Single-residue changes in a nanobody directed at an SRPBCC family protein

The target was an SRPBCC family protein from Myxococcia, possibly a single domain of it, with this sequence: MGALSEFTTYAKATGSRLSDQPLLFETTRHLDVTQRELFNYVTDFDRASEWIWAAKKTWADDTKAQIPGQVGSVRMIQGAAGKPMRETVKEFEAPRLLAYSAHDAAFLGTCTDHLGVLACEPHPDGGTVVCWLAYGRLPRSAVKSWMGKKLFQVALGNGMKNLERKFPPR

The starting nanobody, numbered sequentially along its chain, was: QVQLQESGGGLVQAGGSLRLSCAGSGRTSDIIRTAWFRQAPGKEREFVSSIYYRSGNTVYRDSVKGRFTIARDNAANAVYLQMNSLKPEDTAVYYCAARLRNQFDAYWGQGTQVTVSS

Predicted complex (target, then binder):
Amino acid sequence: MGALSEFTTYAKATGSRLSDQPLLFETTRHLDVTQRELFNYVTDFDRASEWIWAAKKTWADDTKAQIPGQVGSVRMIQGAAGKPMRETVKEFEAPRLLAYSAHDAAFLGTCTDHLGVLACEPHPDGGTVVCWLAYGRLPRSAVKSWMGKKLFQVALGNGMKNLERKFPPR
Amino acid sequence: QVQLQESGGGLVQAGGSLRLSCAGSGRTSDIIRTAWFRQAPGKEREFVSSIYYRSGNTVYRDSVKGRFTIARDNAANAVYLQMNSLKPEDTAVYYCAARLRNQFDAYWGQGTQVTVSS
Repeated sequence: MGALSEFTTYAKATGSRLSDQPLLFETTRHLDVTQRELFNYVTDFDRASEWIWAAKKTWADDTKAQIPGQVGSVRMIQGAAGKPMRETVKEFEAPRLLAYSAHDAAFLGTCTDHLGVLACEPHPDGGTVVCWLAYGRLPRSAVKSWMGKKLFQVALGNGMKNLERKFPPR
Repeated sequence: QVQLQESGGGLVQAGGSLRLSCAGSGRTSDIIRTAWFRQAPGKEREFVSSIYYRSGNTVYRDSVKGRFTIARDNAANAVYLQMNSLKPEDTAVYYCAARLRNQFDAYWGQGTQVTVSS
């Protein structure tokens, strides 16, 4: 058990408070980076295209925020084509937790009401544990539901691999 | 450490122009983005524009798009807001705010008054 189990419970409690939808995917890593540096990197929306899967350009729209980059700020994610995906910051607990909700249906319309939680905690042995949770509603069709889960696995899995390339695993 | 000081406010007739400056001192090399906010009497503070230092990306409130331009002068440690085609509804105290690398709180200036007469 220990600190990792309690940390994961905290992240999931936050997600359950902010979303009525099921948890579709979670991934956890132990990275050789400080909590503060990791959290600053993952909350720097200009740099999100360096690690978020399929992102070509990313930025923040702070028009609804009282503090730049915090609650009310929108992470804009432009892929190769189409309109940017928009994700509004719902909770910003620096340097520990970011939660955000998507405005748009994700992954070719296979997921709606998406809420993401990205949380990090210092590990007692050094480095930082990061947990990334995806909540959302999938289509009733079994085939489309399976596809939606698969696309979340690809997206968050590749994003986490990109973080591991920047901050090697411990 | 960062102190921000706005300047360039004043009284101007509708249709006129002003250029606001946000000068930074202290640990200005750590600033990763600067934004302008404004607050009119009896209203909540609202976002106007921002510039992201690494990417150069800019964002504007819809009501000022095409009239206001935000730009950074790295050599002067300053961010400017060029305000053209000013309207009475642009009357407010304008504040700049900076976000620093590895710090999550914003640092605010004291504000500069902009008054647009009809």

All structures, and all judgments of whether a change strengthened, weakened or preserved binding, were computed rather than measured.

The p.Asn57Glu variant was set against the starting design, and its predicted binding was inferior. Asn57, in the binder's CDR2, had rested against target Trp59. With glutamate there, the complex could not be modelled reliably, so the cause remained uncertain, although a charged group may suit that aromatic neighbor less than a neutral amide. The starting sequence remained the working design.

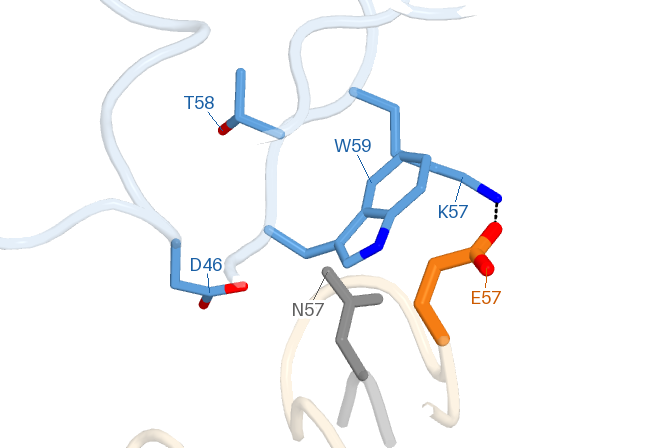
The p.Asn57Glu site near target Trp59, with the old side chain in gray, the new one in orange and target residues in blue. Each close-up shows one of several predicted models, with close polar atoms joined by dashes; a bond that most other predictions lack is treated as absent in the text.

The effect of p.Phe104Tyr, in CDR3, was a predicted improvement in binding. Phe104 had nestled among target Arg36, Phe39 and Asn40, on a helix, and Phe92, Ala94 and Pro95. Tyrosine kept all these contacts and added a backbone hydrogen bond to Asn40. The preserved ring suited this partly hydrophobic site, but a backbone bond does not directly involve the new hydroxyl, so the gain may have come from a small shift in seating. This variant became the working design.

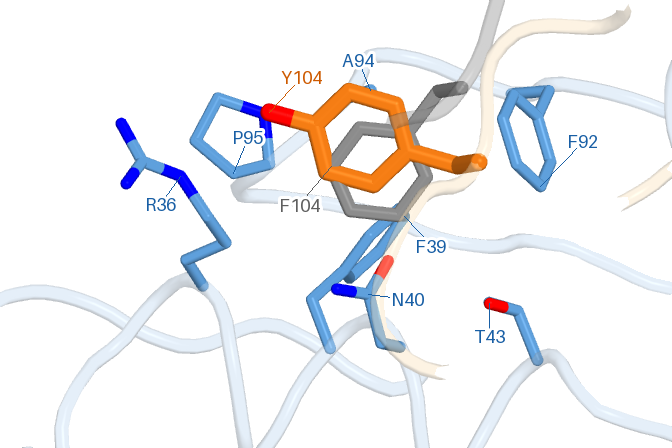
The p.Phe104Tyr site among target Arg36, Phe39, Asn40, Phe92, Ala94 and Pro95.

Applied to this design, p.Tyr52Leu in CDR2 yielded a binder predicted to be looser. Tyr52 had lain against target Asp46, Trp59 and Ala60 and formed a hydrogen bond to the Ala60 backbone. No dependable binding arrangement emerged for the variant. Leucine lacks both the flat ring and the hydroxyl, and either loss could have mattered. Tyr52 was kept.

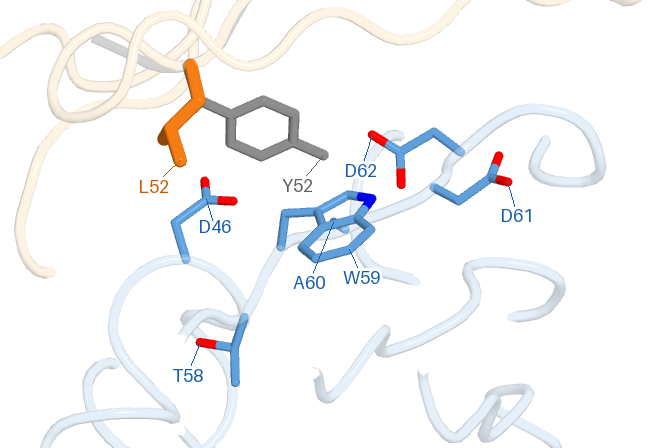
The p.Tyr52Leu site beside target Asp46, Trp59 and Ala60.

Compared with the working design, p.Arg33Glu in CDR1 was computed to bind more weakly. Arg33 had formed a salt bridge with target Asp62, whereas glutamate placed one negative charge beside another. The likely repulsion was not offset by new contacts from binder Ser55, Asn57 and Arg99, and Tyr104 also lost its backbone bond to target Asn40. The change was discarded.

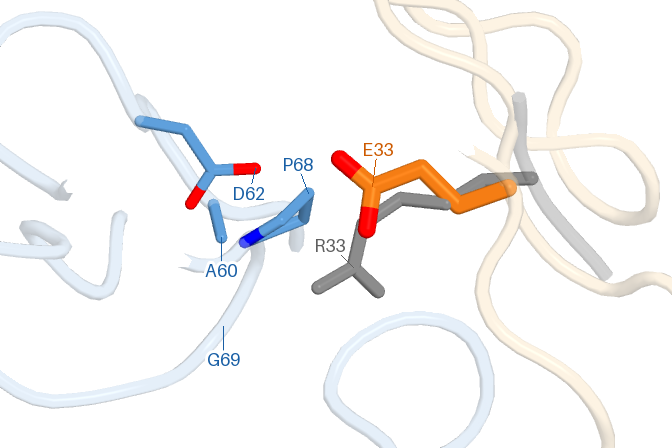
The p.Arg33Glu site beside target Asp62.

The p.Arg101Ser variant, altered in CDR3, was expected to bind more strongly. Arg101 had only grazed target Arg47, and serine lightly touched both Arg47 and Asp44. Such faint contacts explained little, but removing a positive charge near a target arginine may have eased repulsion. Ser101 was carried forward.

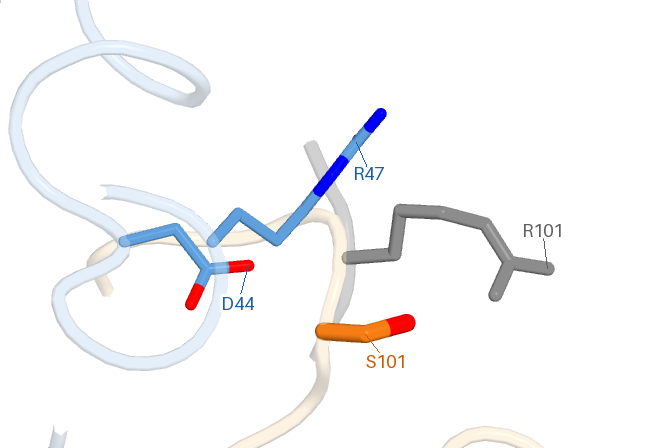
The p.Arg101Ser site near target Asp44 and Arg47.

Carrying p.Tyr104Asp, the nanobody was predicted to be a far weaker binder than the working design. Tyr104 had contacted target Phe39, Asn40, Phe92, Ala94 and Pro95, with backbone hydrogen bonds to Asn40 and Gln70. The variant could not be placed on the target with confidence. A short, charged side chain presumably left the site underfilled and was costly to remove from water. Tyr104 stayed.

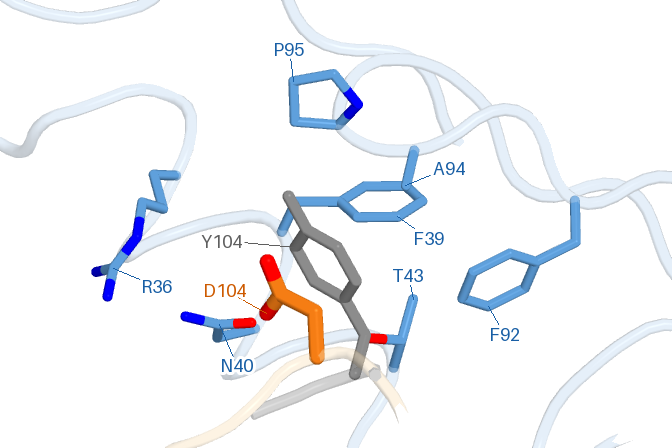
The p.Tyr104Asp variant laid onto the earlier design's pose, near target Phe39, Asn40, Phe92, Ala94 and Pro95.

When p.Gln103Asp, in CDR3, was set against the working design, its modelled binding was far superior. Gln103 had brushed target Asn40, and aspartate brushed Arg36 as well. Elsewhere, binder Glu44 gained contact with target Gln66, and Arg99 settled against Pro68 while giving up a hydrogen bond to the Thr43 backbone. Tyr104 lost its backbone bond to Gln70. Attraction to Arg36, or a reseating of CDR3, may have contributed, though the light direct contacts hardly accounted for so large a gain. Asp103 joined the working design.

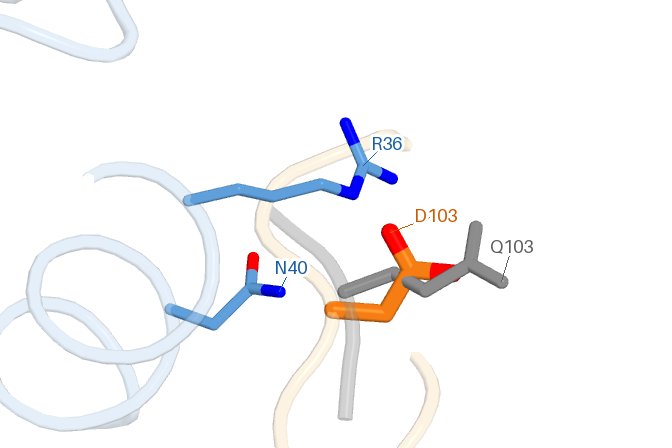
The p.Gln103Asp site near target Arg36 and Asn40.

The effect of p.Tyr104Glu was a large predicted reduction in binding. Tyr104 now had a hydrogen bond to target Arg36 in addition to its ring contacts. Glutamate formed a salt bridge with Arg36 and kept the backbone bond to Asn40, but packed only against Ala94, leaving Phe39, Phe92 and Pro95. An ion pair apparently could not replace the broad fit of a ring, and the change was dropped.

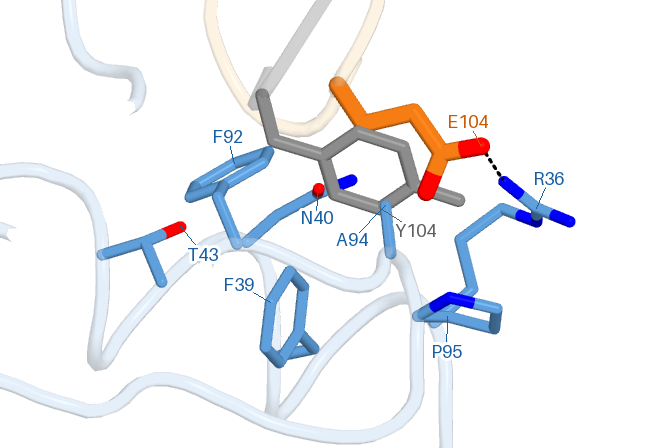
The p.Tyr104Glu site among target Arg36, Phe39, Asn40, Phe92, Ala94 and Pro95.

Introduced into CDR3, p.Arg99Ser yielded a binder computed to be much looser. Arg99 had lain against target Pro68 and donated a hydrogen bond to its backbone, but serine scarcely reached it. Binder Phe37 and Glu44 also lost contact with target Gln66, Ile32 left Asp46, and Arg54 came close to the like-charged Arg47. A long side chain seemed necessary to hold the Pro68 loop, so Arg99 was retained.

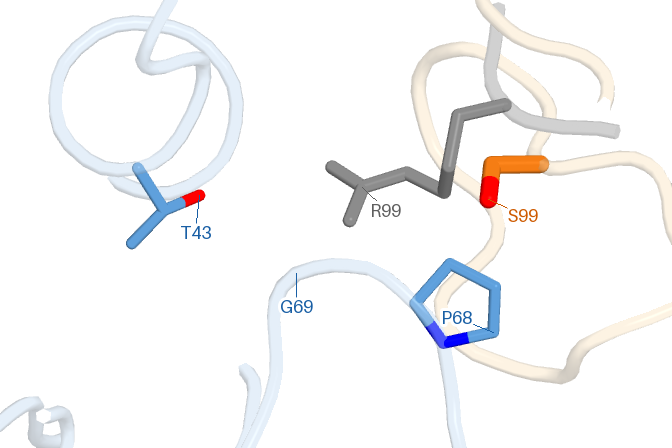
The p.Arg99Ser site beside target Pro68.

Relative to the working design, p.Asp103Ser was predicted to be far weaker. Serine kept the glancing contact with target Asn40 but lost that with Arg36. Binder Arg99 switched its hydrogen bond from the target's Pro68 backbone back to Thr43, and the contacts of Ile32 with Asp46 and Glu44 with Gln66 disappeared. Since neither glutamine nor serine matched aspartate, the negative charge was probably what counted. Asp103 stayed.

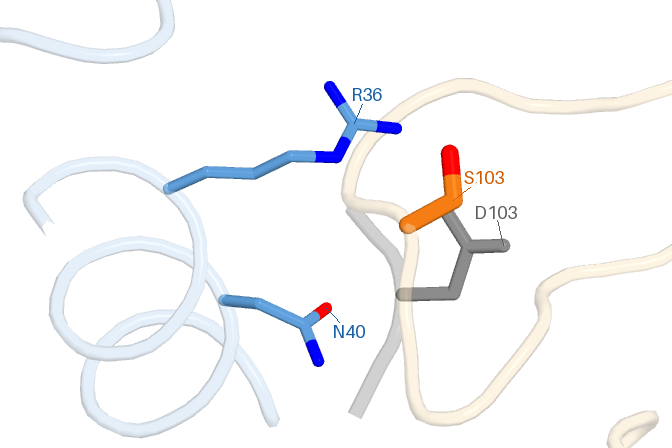
The p.Asp103Ser site near target Arg36 and Asn40.

The p.Arg99Lys variant was expected to bind more strongly than the working design. Lysine still rested on target Pro68 but made no hydrogen bond to its backbone. Taken with the serine result, this suggested that length, and perhaps positive charge, mattered more than that bond. The contacts did not show why lysine surpassed arginine. Lys99 was adopted.

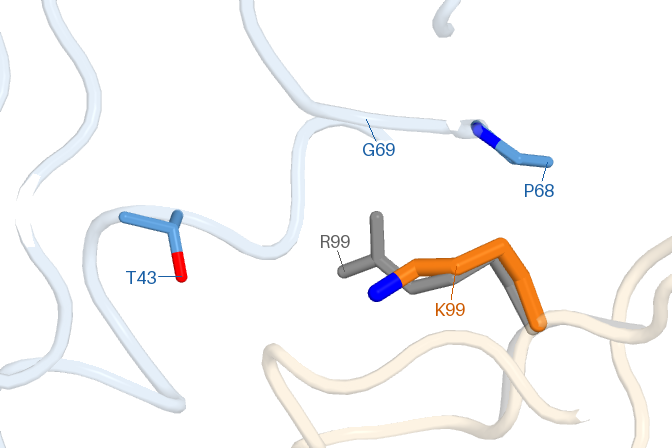
The p.Arg99Lys site beside target Pro68.

Carrying the reversion p.Tyr104Phe, the nanobody was predicted to bind about as well as the working design. Phenylalanine lost the hydrogen bond to target Arg36 but kept the ring contacts and the backbone bond to Asn40. Nearby, binder Asn102 traded its hydrogen bond to target Arg47 for contacts with Asn40 and the Tyr41 backbone. The ring thus appeared to do most of the work, and tyrosine's earlier advantage seemed to depend on the surrounding sequence. Tyr104 was left in place.

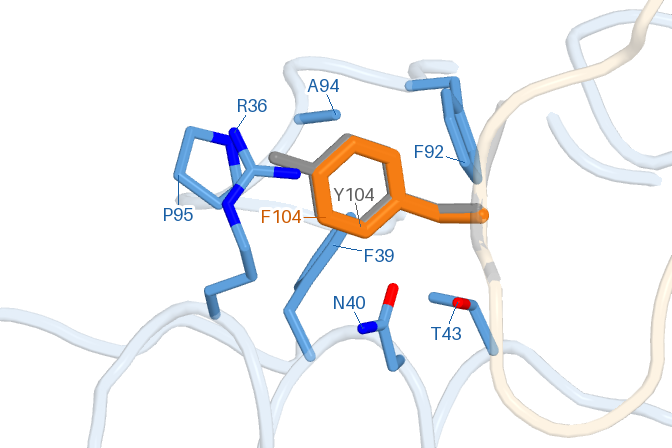
The p.Tyr104Phe site among target Arg36, Phe39, Asn40, Phe92, Ala94 and Pro95.

The p.Arg33Lys variant was compared with the working design, and its computed binding was far inferior. Lysine preserved the salt bridge with target Asp62, so charge alone did not explain the preference for arginine. Binder Ile32, Ala97 and Asn102 lost their respective contacts with target Asp46, Pro68 and Asp44, while Arg54 approached target Arg47. Arginine's longer reach and flat guanidinium group may have set the register of the wider interface. Arg33 was kept.

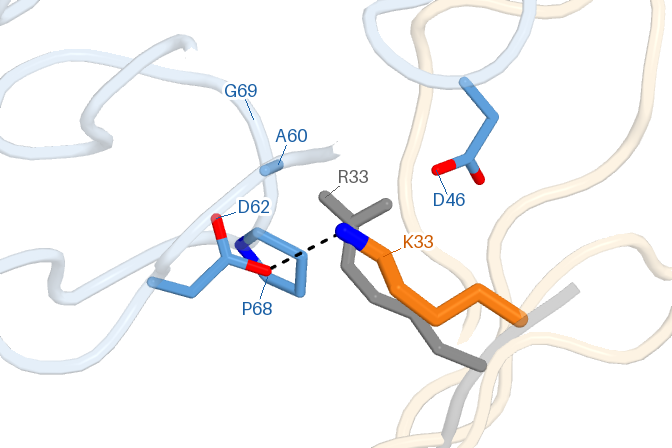
The p.Arg33Lys site near target Asp62, Asp46 and Pro68.

The effect of p.Tyr52Met was a reduction in modelled binding. Tyr52 had pressed against target Ala60 and bonded to its backbone, whereas methionine made only marginal contact. As with leucine, hydrophobic bulk seemed a poor substitute for a rigid ring presenting a hydroxyl to the target strand. The change was not retained.

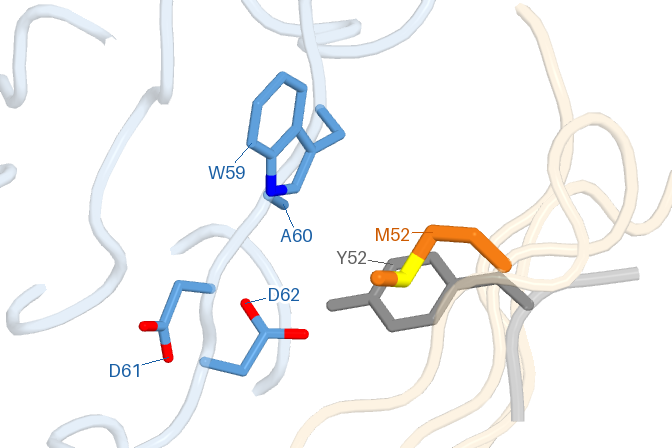
The p.Tyr52Met site beside target Ala60.

Applied to the working design, p.Arg33Tyr yielded a binder predicted to be looser. Tyrosine replaced the salt bridge to target Asp62 with a hydrogen bond, bonded to the Gly69 backbone, and lay against Ala60, Asp62 and Pro68. A wider set of contacts therefore did not ensure a better outcome. With the glutamate and lysine variants, this suggested that both the charge and the shape of arginine mattered, and Arg33 remained.

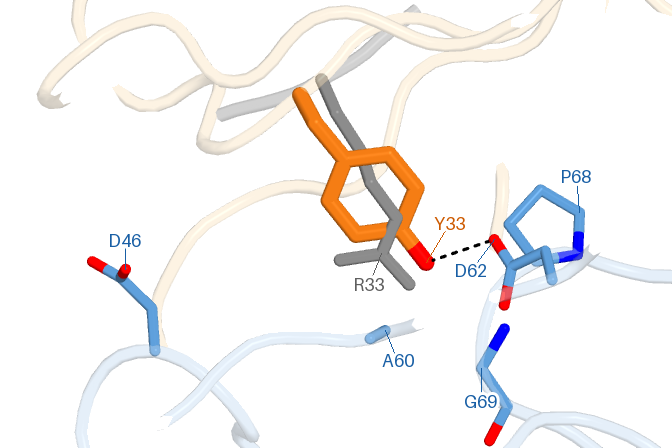
The p.Arg33Tyr site among target Ala60, Asp62, Pro68 and Gly69.

Against the working design, p.Tyr104Asn was computed to be far weaker. Asparagine still touched target Phe39, Asn40 and Phe92 and formed hydrogen bonds with Asn40, Thr43 and Gln70, but it lost Arg36, Ala94 and Pro95. Binder Ala97 and Trp108 also parted from target Pro68 and Ile67, respectively. Because this neutral residue fared poorly, as the acids had, the missing ring was the likeliest common cause. The change was set aside.

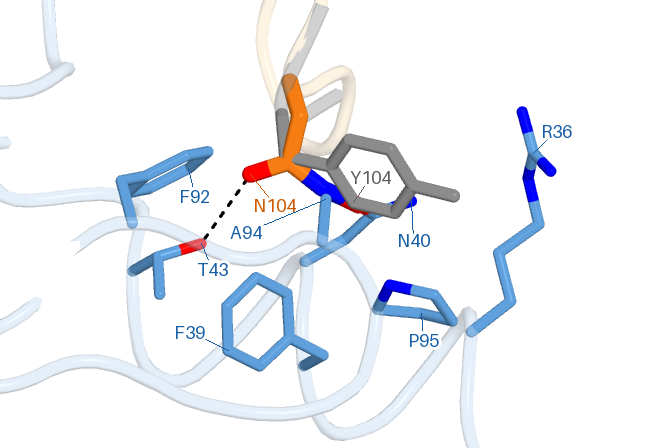
The p.Tyr104Asn site among target Arg36, Phe39, Asn40, Thr43, Phe92, Ala94 and Pro95.

The best design overall combined p.Arg99Lys, p.Arg101Ser, p.Gln103Asp and p.Phe104Tyr, all in CDR3. Its interface was modelled with confidence, and it was predicted to bind far better than the starting nanobody.

Its sequence was: QVQLQESGGGLVQAGGSLRLSCAGSGRTSDIIRTAWFRQAPGKEREFVSSIYYRSGNTVYRDSVKGRFTIARDNAANAVYLQMNSLKPEDTAVYYCAAKLSNDYDAYWGQGTQVTVSS

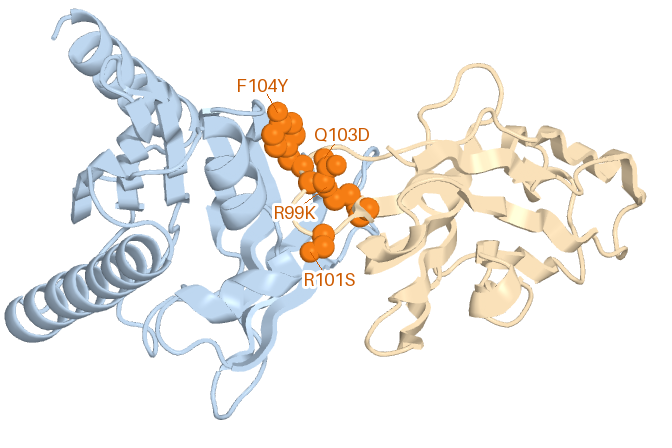
The final complex, with the target in pale blue, the binder in pale orange and the side chains that differ from the start as orange spheres.

For this target, the predictions favored an aromatic ring at binder position 104, filling the site formed by target Arg36, Phe39, Asn40, Phe92, Ala94 and Pro95. They favored arginine at 33 opposite target Asp62, tyrosine at 52 against the Ala60 backbone, and a long basic residue at 99, preferably lysine, on Pro68. Binder Phe37, Glu44, Arg45, Ala97, Ala106 and Trp108 also met the target loop from Gln66 to Pro68, although they were never varied. At the rim, aspartate was preferred at 103 near target Arg36, and serine over arginine at 101 near target Arg47. The changes to avoid, on these predictions, were acids or a small amide at 104, aliphatic side chains at 52, serine at 99 or 103, glutamate at 57, and any of the tested replacements for Arg33, even lysine.